This target is a leucine-rich repeat (LRR) protein, listed as At1g61320/AtMIF1 LRR domain-containing protein, from a mollusc; the sequence may be only one domain of it. Repeats of this kind often form surfaces that bind other proteins.

Target sequence: MPALKTLTVHCVSVDSIELNLCSDDQLVLDSCVIQALGSIDFLRLFDCKVNLLSVSMPLARTVVLYRCHMTDYVLQMALHGCPNIAHLNLEKCRNITQVGVEALPLKFLNLFGCRDVHRLELDCPQLLAINLGQCPNVRLYVGGVEQDLADLCGRGVQIVLPGDSIRWTHDYPP

The binder is a 68-residue minibinder, and this is the first reference.

Starting binder sequence: MSEAERKKYYRLFRWIIRSVKREAEEQGVYDPEEIRKIIKKVVDKLRPKPSKEAMELFLELLNEELSQ

This is the structural model for those sequences.
């Protein structure tokens, strides 16, 4: 299967960037570098190996990184660009071991099948639902202090637990 | 810079510094000055660009990590 080498995008000003390079299910990006000089409102990556993801997305409400391979800091750099994010979908991403989502207006977090994740730092007061299915080793932290997942349930957050196989089968609205 | 902003940058920079350092060491790069250059190149690509105050925090954290 061919792999796309490094892809670098330099945008002066765009409304959105959507990379469908792997929409055929048959391509895995070997590396992907996304850096914009301007800003975008929308990002979806499918089946990408992402070595850099640093884009200003001040108006973006939804980010989808489906079946991607990236390290923790690449994800954190991407989130730095998304101060108004409401929906983060990382379903079946690999090589992410720790996820920090703090002080963001996130409503929906999909980590289904992120099998390498063992630490979730979460401080999202607007969170409505989280999918941790097939995350067998995930532990929740708030302010650096480990919490039971039951604490989220007690706050009314809908949770798919790490032992479950329930996927979210539809997009959550922005 | 607000306390909330400082906390966000502290965490972001720590994640970048430690992850990039580990990655470099896995590739056989152990010279602190080469690791410092690699980490600085990554942070220079950060968007939106951090403020001067945030970059000062970055340099402090970088020096702490590489001061062994």
């Amino acid at each position: 299967m061919p792999a796309l080498k490094t892809l670098t995008v330099h945008c002066v000003s765009v409304d959105s960037i959507e990379l469908n390079l792997c929409s055929d299910d048959q391509l895995v990006l070997d590396s992907c570098v996304i850096q914009a000089l301007g800003s975008i409102d929308f990002l979806r990556l499918f089946d990408c190996k992402v070595n850099l993801l640093s884009v200003s997305m001040p108006l973006a409400r939804t980010v989808v990184l489906y079946r991607c391979h990236m390290t923790d800091y690449v994800l954190q750099m991407a989130l730095h660009g998304c101060p108004n994010i409401a929906h983060l979908n990382l379903e079946k991403c690999r090589n992410i071991t720790q996820v920090g989502v703090e002080a963001l207006p996130l409503k929906f977090l999909n980590l289904f099948g992120c099998r390498d994740v063992h630490r979730l730092e979460l401080d999202c007061p607007q969170l409505l639902a989280i999918n941790l299915g097939q995350c067998p080793n995930v532990r929740l932290y708030v302010g650096g202090v480990e919490q039971d997942l039951a604490d989220l349930c007690g706050r009314g957050v809908q949770i798919v637990l790490p032992g479950d196989s329930i996927r979210w089968t539809h997009d959550y609205p922005p | 810079m607000s306390e909330a902003e400082r906390k966000k940058y502290y965490r972001l920079f720590r994640w970048i510094i430690r992850s990039v350092k580990r990655e470099a060491e896995e590739q056989g790069v152990y010279d602190p000055e080469e690791i410092r250059k690699i980490i600085k190149k990554v942070v220079d690509k950060l968007r939106p660009k951090p403020s001067k105050e945030a970059m000062e925090l970055f340099l402090e954290l970088l020096n702490e990590e590489l001061s062994q």

Every structure here, and every gain, loss or tie in binding, is a computed estimate, not a measurement.

The target site combines a helix (D72, Y73, Q76, M77, H80, G81), strands (including S54, Q98, G100, E102 and E121) and loops (including V55, S56 and T71). It offers greasy and aromatic surface around Y73, M77 and H80, and acids at D72, E102 and E121.

In the starting model, binder helix 1 lays Y9, L12, W15, I16, S19 and V20 along the target's helix, while R11 forms salt bridges with E102 and E121. Binder helix 2 and the loop after it add V42, K45, L46, R47 and P48. Each design below edits the current reference, which changes only when a design is predicted to beat it.

## Design 1: Y9F, V20A, P48K

Q: Consider Y9F, V20A and P48K together. Do they raise, lower, or preserve binding to the target?

A: They are predicted to lower it, by a large margin, so the reference stays. In the reference, Y9 and P48 both rest on the target's H80, where P48's backbone also hydrogen-bonds, and V20 touches the target's Y73. The variant has no reliable modelled pose, so its new contacts are unknown. One plausible factor is V20A, which leaves less greasy surface for Y73, but the three edits can't be separated.

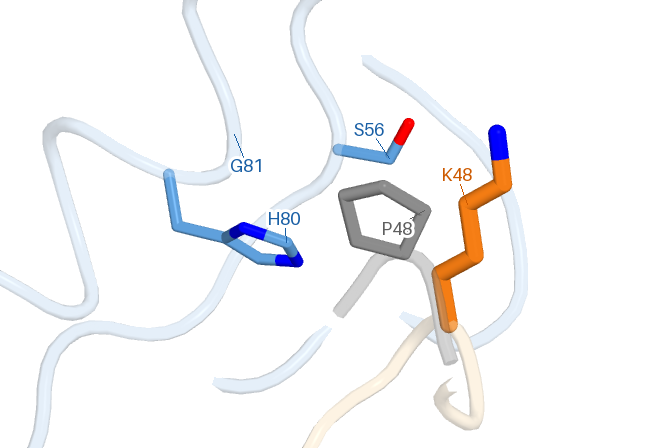
Close-up of P48K, laid onto the earlier design's pose, near target residues S56, H80 and G81, with the old side chain gray, the new one orange and the target blue. The close-ups each come from a single predicted structure, whose polar contacts are dashed; some don't hold up in repeat predictions, and the text doesn't count them.

## Design 2: W15R, E23H, D44S

Q: After W15R, E23H and D44S, how well does this binder bind?

A: Probably much less well than before; the reference is kept. W15, mid-helix 1, covers the target's D72, Q76, Q98, V99 and G100. E23, further along that helix, hydrogen-bonds to the target's Y73, and D44 in helix 2 has no steady contact. No dependable pose emerges for the variant. Giving up W15's broad aromatic surface may hurt here, though the edits arrive together.

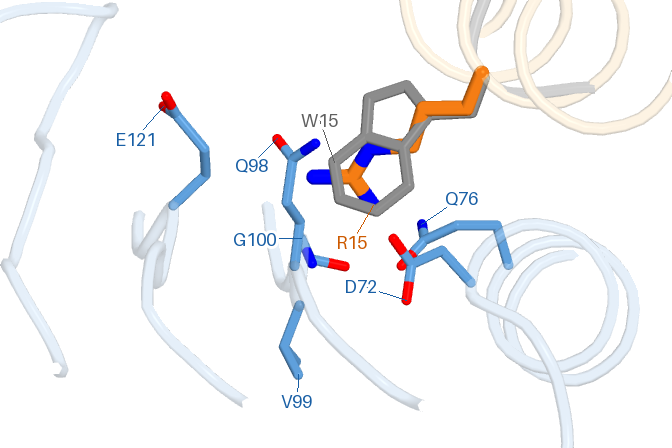
Close-up of W15R, laid onto the earlier design's pose, near target residues D72, Q76, Q98, V99, G100 and E121.

## Design 3: E23H, A24L, K41E

Q: Should I prioritize E23H, A24L and K41E when choosing which binders to make?

A: Yes, the predictions favor it; binding is expected to rise, and all three edits carry forward. E23 gives up its hydrogen bond to the target's Y73, and H23 rests on T71 instead. A24 and K41 touch nothing steadily before or after. Elsewhere, the binder's S19 gains a side-chain hydrogen bond to Y73's backbone and R22 a salt bridge with D72, while R11 loses its salt bridge with E102. Removing an acid near D72 may ease repulsion, but the gain belongs to the set.

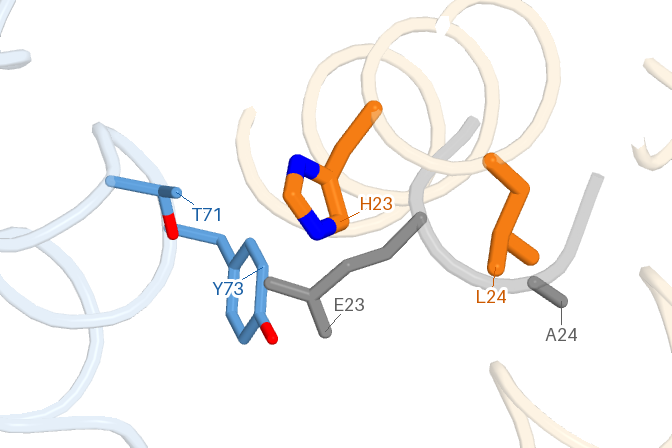
Close-up of E23H and A24L near target residues T71 and Y73.

## Design 4: Y9L, W15H, S19V

Q: What happens to binding in the Y9L, W15H, S19V variant?

A: It likely goes down, and steeply, so the reference holds. All three positions lie on helix 1: Y9 against the target's H80, W15 over Q76, Q98, V99 and G100, and S19 bonded to Y73's backbone. The model is unsure where the variant sits. Valine can't make S19's side-chain hydrogen bond, which may contribute.

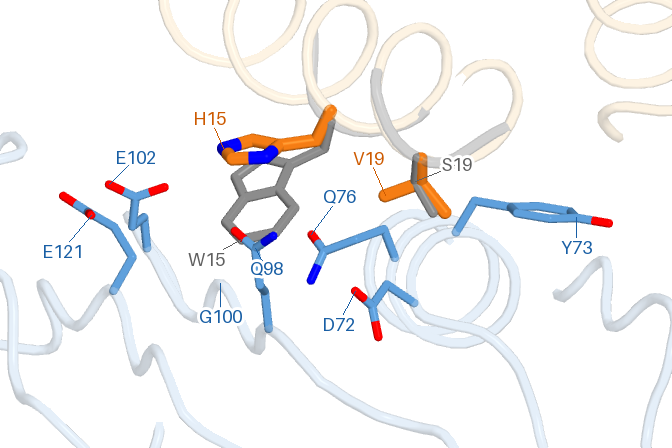
Close-up of W15H and S19V, laid onto the earlier design's pose, near target residues D72, Y73, Q76, Q98, G100, E102 and E121.

## Design 5: L12W, V42A, P48A

Q: Consider L12W, V42A and P48A. Do they raise, lower, or preserve binding to the target?

A: They are predicted to lower it greatly, and none is kept. L12 in helix 1 sits on the target's Q76 and H80; V42 in helix 2 touches Y73 and M77; loop residue P48 meets H80. The variant's pose can't be trusted, so these contacts have no clear replacements. Tryptophan may be too large for L12's place, and alanine offers V42's neighbors less surface.

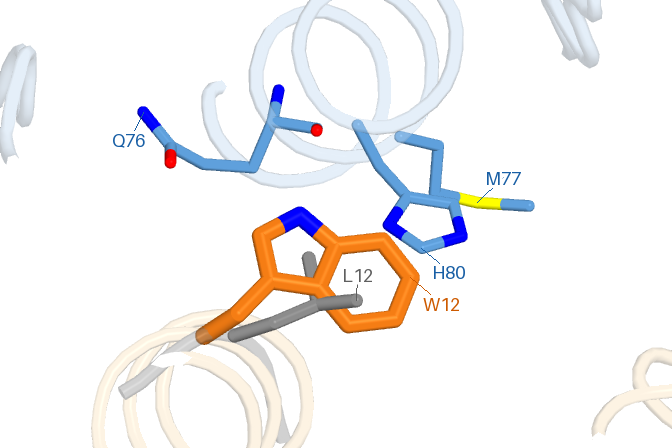
Close-up of L12W, laid onto the earlier design's pose, near target residues Q76, M77 and H80.

## Design 6: R6Y, R47N

Q: After R6Y and R47N, how well does this binder bind?

A: Probably better than before, so both edits join the reference. Position 6, early in helix 1, has no steady target contact either way. In the loop, R47 touches the target's S54, whereas N47 reaches S54, V55 and S56 and its side chain hydrogen-bonds to I34's backbone. A small polar side chain plausibly suits this polar patch, but R6Y may also matter.

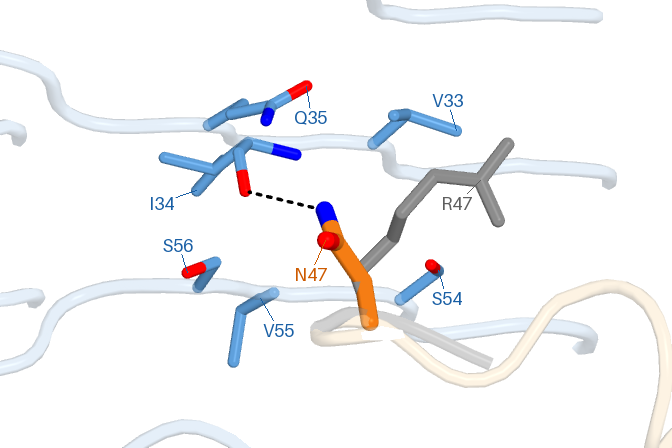
Close-up of R47N near target residues V33, I34, Q35, S54, V55 and S56.

## Design 7: W15R, V20L, N47R

Q: Should I prioritize W15R, V20L and N47R when choosing which binders to make?

A: Yes, prioritize it; binding is predicted to rise by a large margin, and all three edits carry forward. W15 gives up its contacts with the target's Q98, V99 and E121, while R15 keeps Q76 and G100 and adds a salt bridge with E102. L20 still rests on Y73, as V20 did. R47 loses N47's hydrogen bond to I34 but still touches S54, V55 and S56. Opposite charges at R15 and E102 offer a likely reason, though not an isolated one: W15R also appears in Design 2, which fares badly in other company.

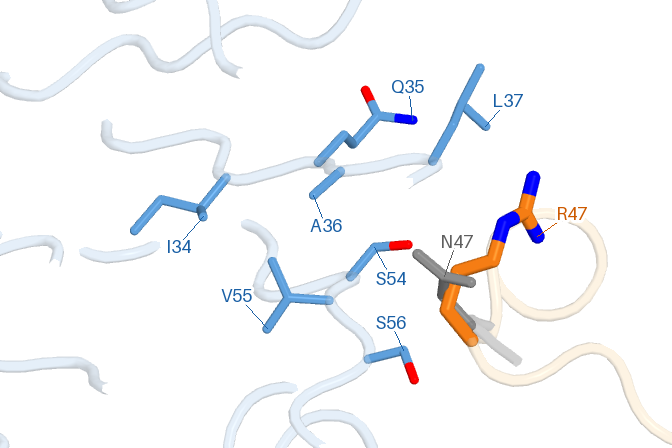
Close-up of N47R near target residues I34, Q35, A36, L37, S54, V55 and S56.

## Design 8: S19A, R47F

Q: What happens to binding in the S19A, R47F variant?

A: It likely goes down sharply; the reference is unchanged. S19 on helix 1 touches the target's D72 and Y73 and hydrogen-bonds to Y73's backbone, and R47 in the loop lies against S54, V55 and S56. No firm pose survives the edits. Alanine has no hydroxyl to make S19's bond, which may be part of the cost.

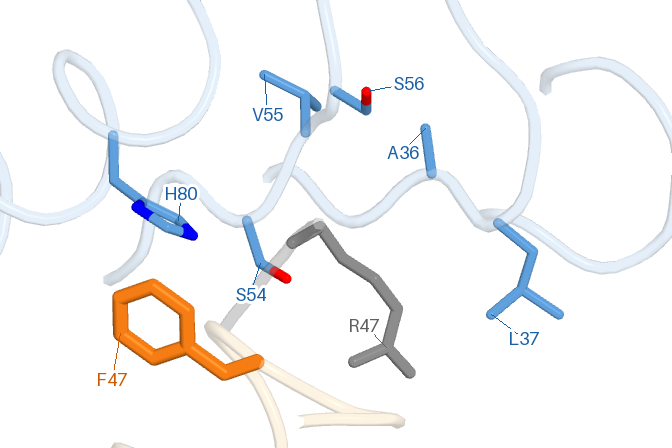
Close-up of R47F, laid onto the earlier design's pose, near target residues A36, L37, S54, V55, S56 and H80.

## Design 9: Y9R, R47G

Q: Consider Y9R and R47G. Do they raise, lower, or preserve binding to the target?

A: They are predicted to lower it a great deal, and neither is adopted. Y9 rests on the target's H80 near the start of the interface, and R47 covers S54, V55 and S56 in the loop. The variant's placement is uncertain. Glycine has no side chain with which to replace R47's contacts, a possible cause alongside the loss of Y9's aromatic ring.

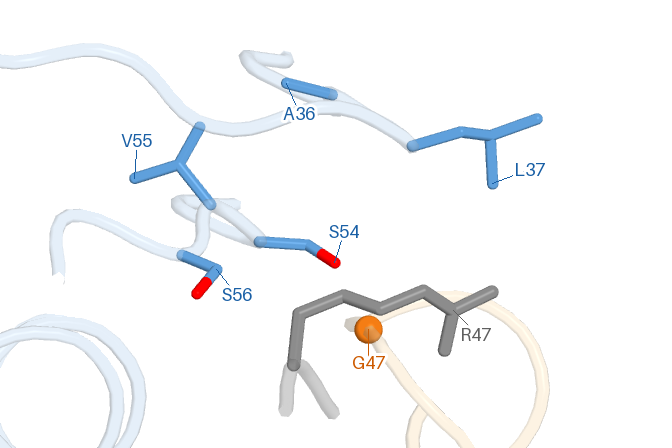
Close-up of R47G, laid onto the earlier design's pose, near target residues A36, L37, S54, V55 and S56.

## Design 10: K45S, L46Q, P48Q

Q: After K45S, L46Q and P48Q, how well does this binder bind?

A: Probably far less well than before, so the reference remains. These edits cluster where helix 2 runs into the loop. K45's backbone hydrogen-bonds to the target's S54, L46 touches M77 and H80, and P48 meets H80. The model finds no convincing pose for the variant. Polar glutamine is likely a poorer partner than leucine for M77.

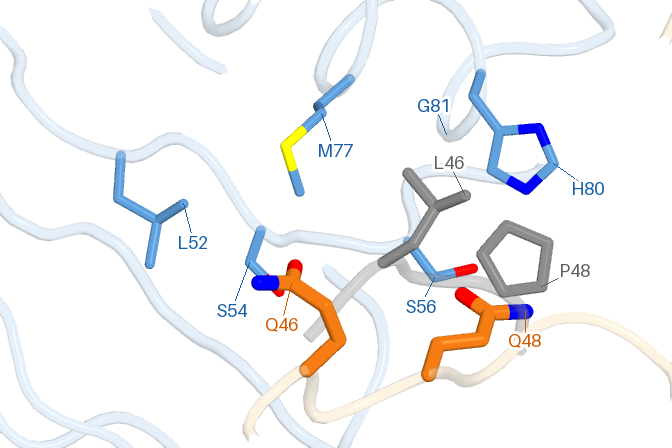
Close-up of L46Q and P48Q, laid onto the earlier design's pose, near target residues L52, S54, S56, M77, H80 and G81.

## Design 11: R15K, H23N, K45H

Q: Should I prioritize R15K, H23N and K45H when choosing which binders to make?

A: No, deprioritize it; binding is predicted to fall heavily, and the reference stands. R15 pairs with the target's E102 and touches Q76 and G100, H23 rests on T71, and K45's backbone bonds to S54. The variant's pose is unresolved. Lysine keeps the positive charge, so charge alone may not be enough at 15, but the other two edits could equally be responsible.

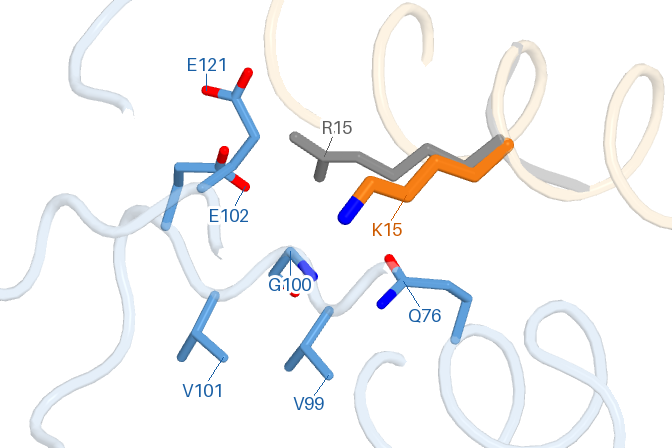
Close-up of R15K, laid onto the earlier design's pose, near target residues Q76, V99, G100, V101, E102 and E121.

## Design 12: R11H, R15T, S19H

Q: What happens to binding in the R11H, R15T, S19H variant?

A: It likely goes down by a wide margin, leaving the reference in place. Along helix 1, R11 lies against the target's E102, R15 forms a salt bridge with it, and S19 sits on D72 and Y73. The variant can't be placed with confidence. Threonine carries no charge to pair with E102, a likely part of the loss.

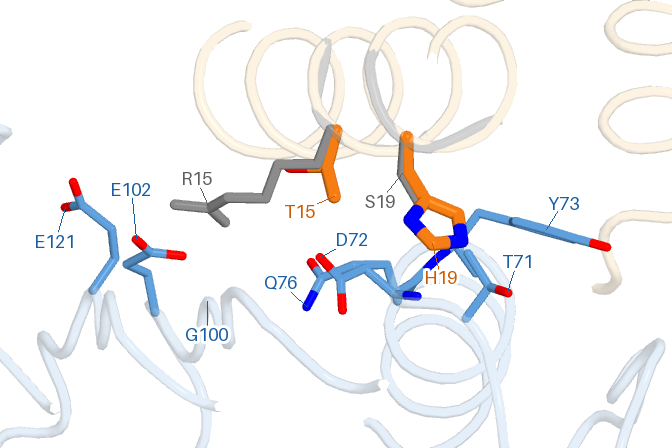
Close-up of S19H and R15T, laid onto the earlier design's pose, near target residues T71, D72, Y73, Q76, G100, E102 and E121.

## Design 13: S19T, V42F, L46M

Q: Consider S19T, V42F and L46M. Do they raise, lower, or preserve binding to the target?

A: They are predicted to lower it strongly, so nothing carries over. S19 bonds to the backbone of the target's Y73, V42 touches Y73 and M77, and L46 touches M77 and H80. These swaps are fairly conservative in polarity, yet the pose becomes unreliable. Added bulk at 19 and 42 may be hard to fit.

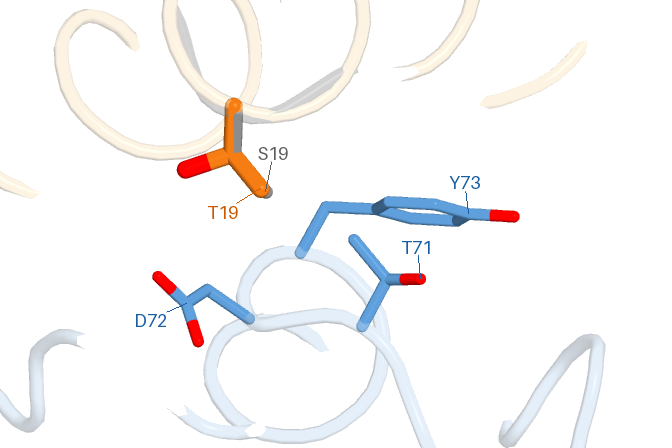
Close-up of S19T, laid onto the earlier design's pose, near target residues T71, D72 and Y73.

## Design 14: R15A, R22Y, V42L

Q: After R15A, R22Y and V42L, how well does this binder bind?

A: Probably much less well than before, and the reference stays. Here the new contacts are visible. A15 keeps the target's Q76 but loses G100 and the salt bridge with E102. R22's slight contacts with D72, T97 and Q98 vanish. L42 keeps Y73 and M77 and even adds L52, while H23 gains Y73. Those additions don't rescue the design; losing R15's charge is a likely reason.

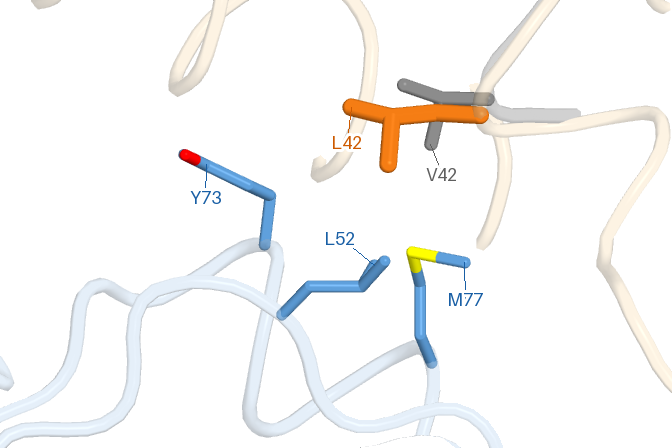
Close-up of V42L near target residues L52, Y73 and M77.

## Design 15: R11E, L46Y

Q: Should I prioritize R11E and L46Y when choosing which binders to make?

A: No, deprioritize it; binding is predicted to fall far, and the reference holds. R11 lies against the target's E102, and L46 covers M77 and H80. The variant has no settled pose. R11E places a negative charge near an acid, so repulsion is a reasonable suspect, with L46Y's effect unresolved.

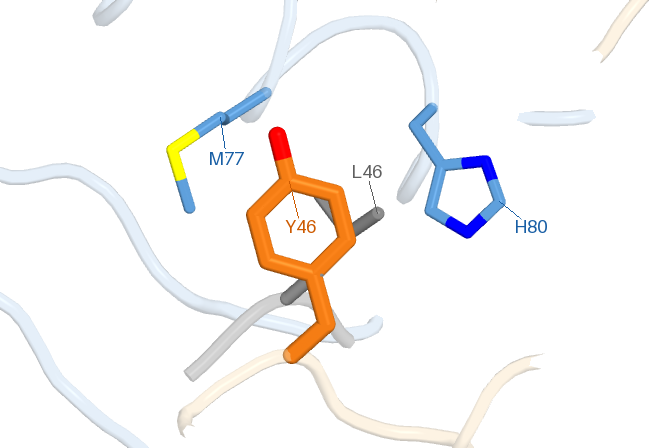
Close-up of L46Y, laid onto the earlier design's pose, near target residues M77 and H80.

## Design 16: L12Q, R22Q, L46V

Q: What happens to binding in the L12Q, R22Q, L46V variant?

A: It likely goes down, again by a lot, so the reference is kept. L12 swaps its contacts with the target's Q76 and H80 for a hydrogen bond from Q12 to E102. R22's slight contacts disappear, while V46 still touches M77 and H80. The whole pose shifts: Y9 loses H80, R11 loses E102 and V42 loses Y73. Replacing greasy L12 with a polar side chain may loosen the packing.

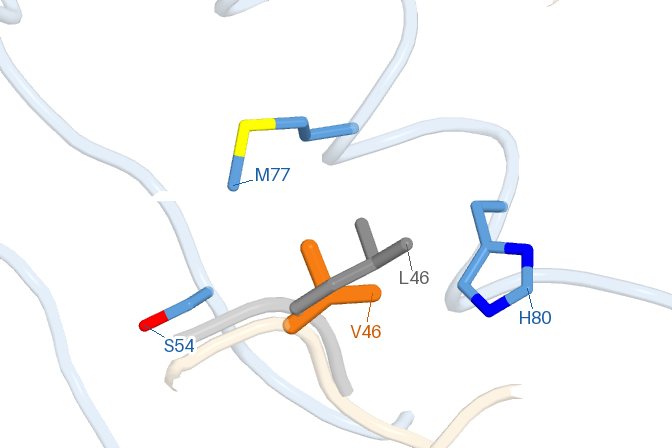
Close-up of L46V near target residues S54, M77 and H80.

## The best design, and what this target wants

The overall best is Design 7, predicted to bind far better than the start. It differs from the start by R6Y, W15R, V20L, E23H, A24L and K41E; position 47 is arginine again.

Final binder sequence: MSEAEYKKYYRLFRRIIRSLKRHLEEQGVYDPEEIRKIIKEVVDKLRPKPSKEAMELFLELLNEELSQ

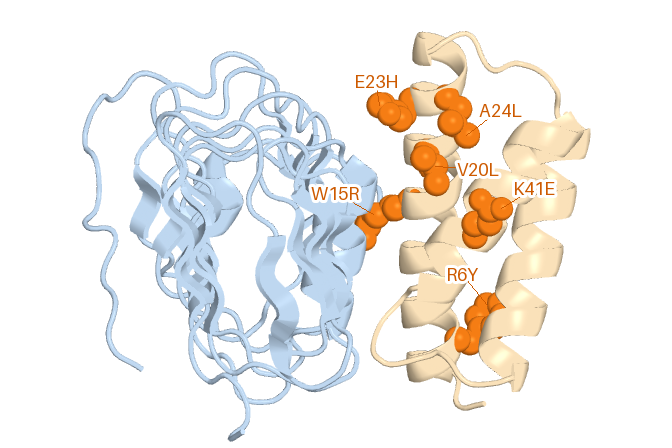
The whole final complex, with the target pale blue, the binder pale orange and the side chains that differ from the start shown as orange spheres.

The predictions favor a greasy strip facing the target's Y73, M77 and H80: L12, I16, L20, V42 and L46, with Y9 and P48 against H80. Every replacement tried at 9, 12, 42, 46 and 48 sits in a losing design, so the safest course is to leave them alone, although none was tested by itself.

Beside E102, the predictions favor arginine at 15, and R11 is best left in place. Alanine, threonine and lysine at 15 all appear in losing sets. At 19, serine looks best: it is small and bonds to Y73's backbone, and alanine, valine, threonine and histidine all appear in designs that fall.

Position 47 is more flexible. Both asparagine and arginine appear in improved designs, while phenylalanine and glycine appear in poor ones. H23, resting on T71, also belongs to an improved set. What to avoid, then, is acid near E102, polar side chains in the greasy strip, and extra bulk at tight positions, remembering that edits made together share both credit and blame.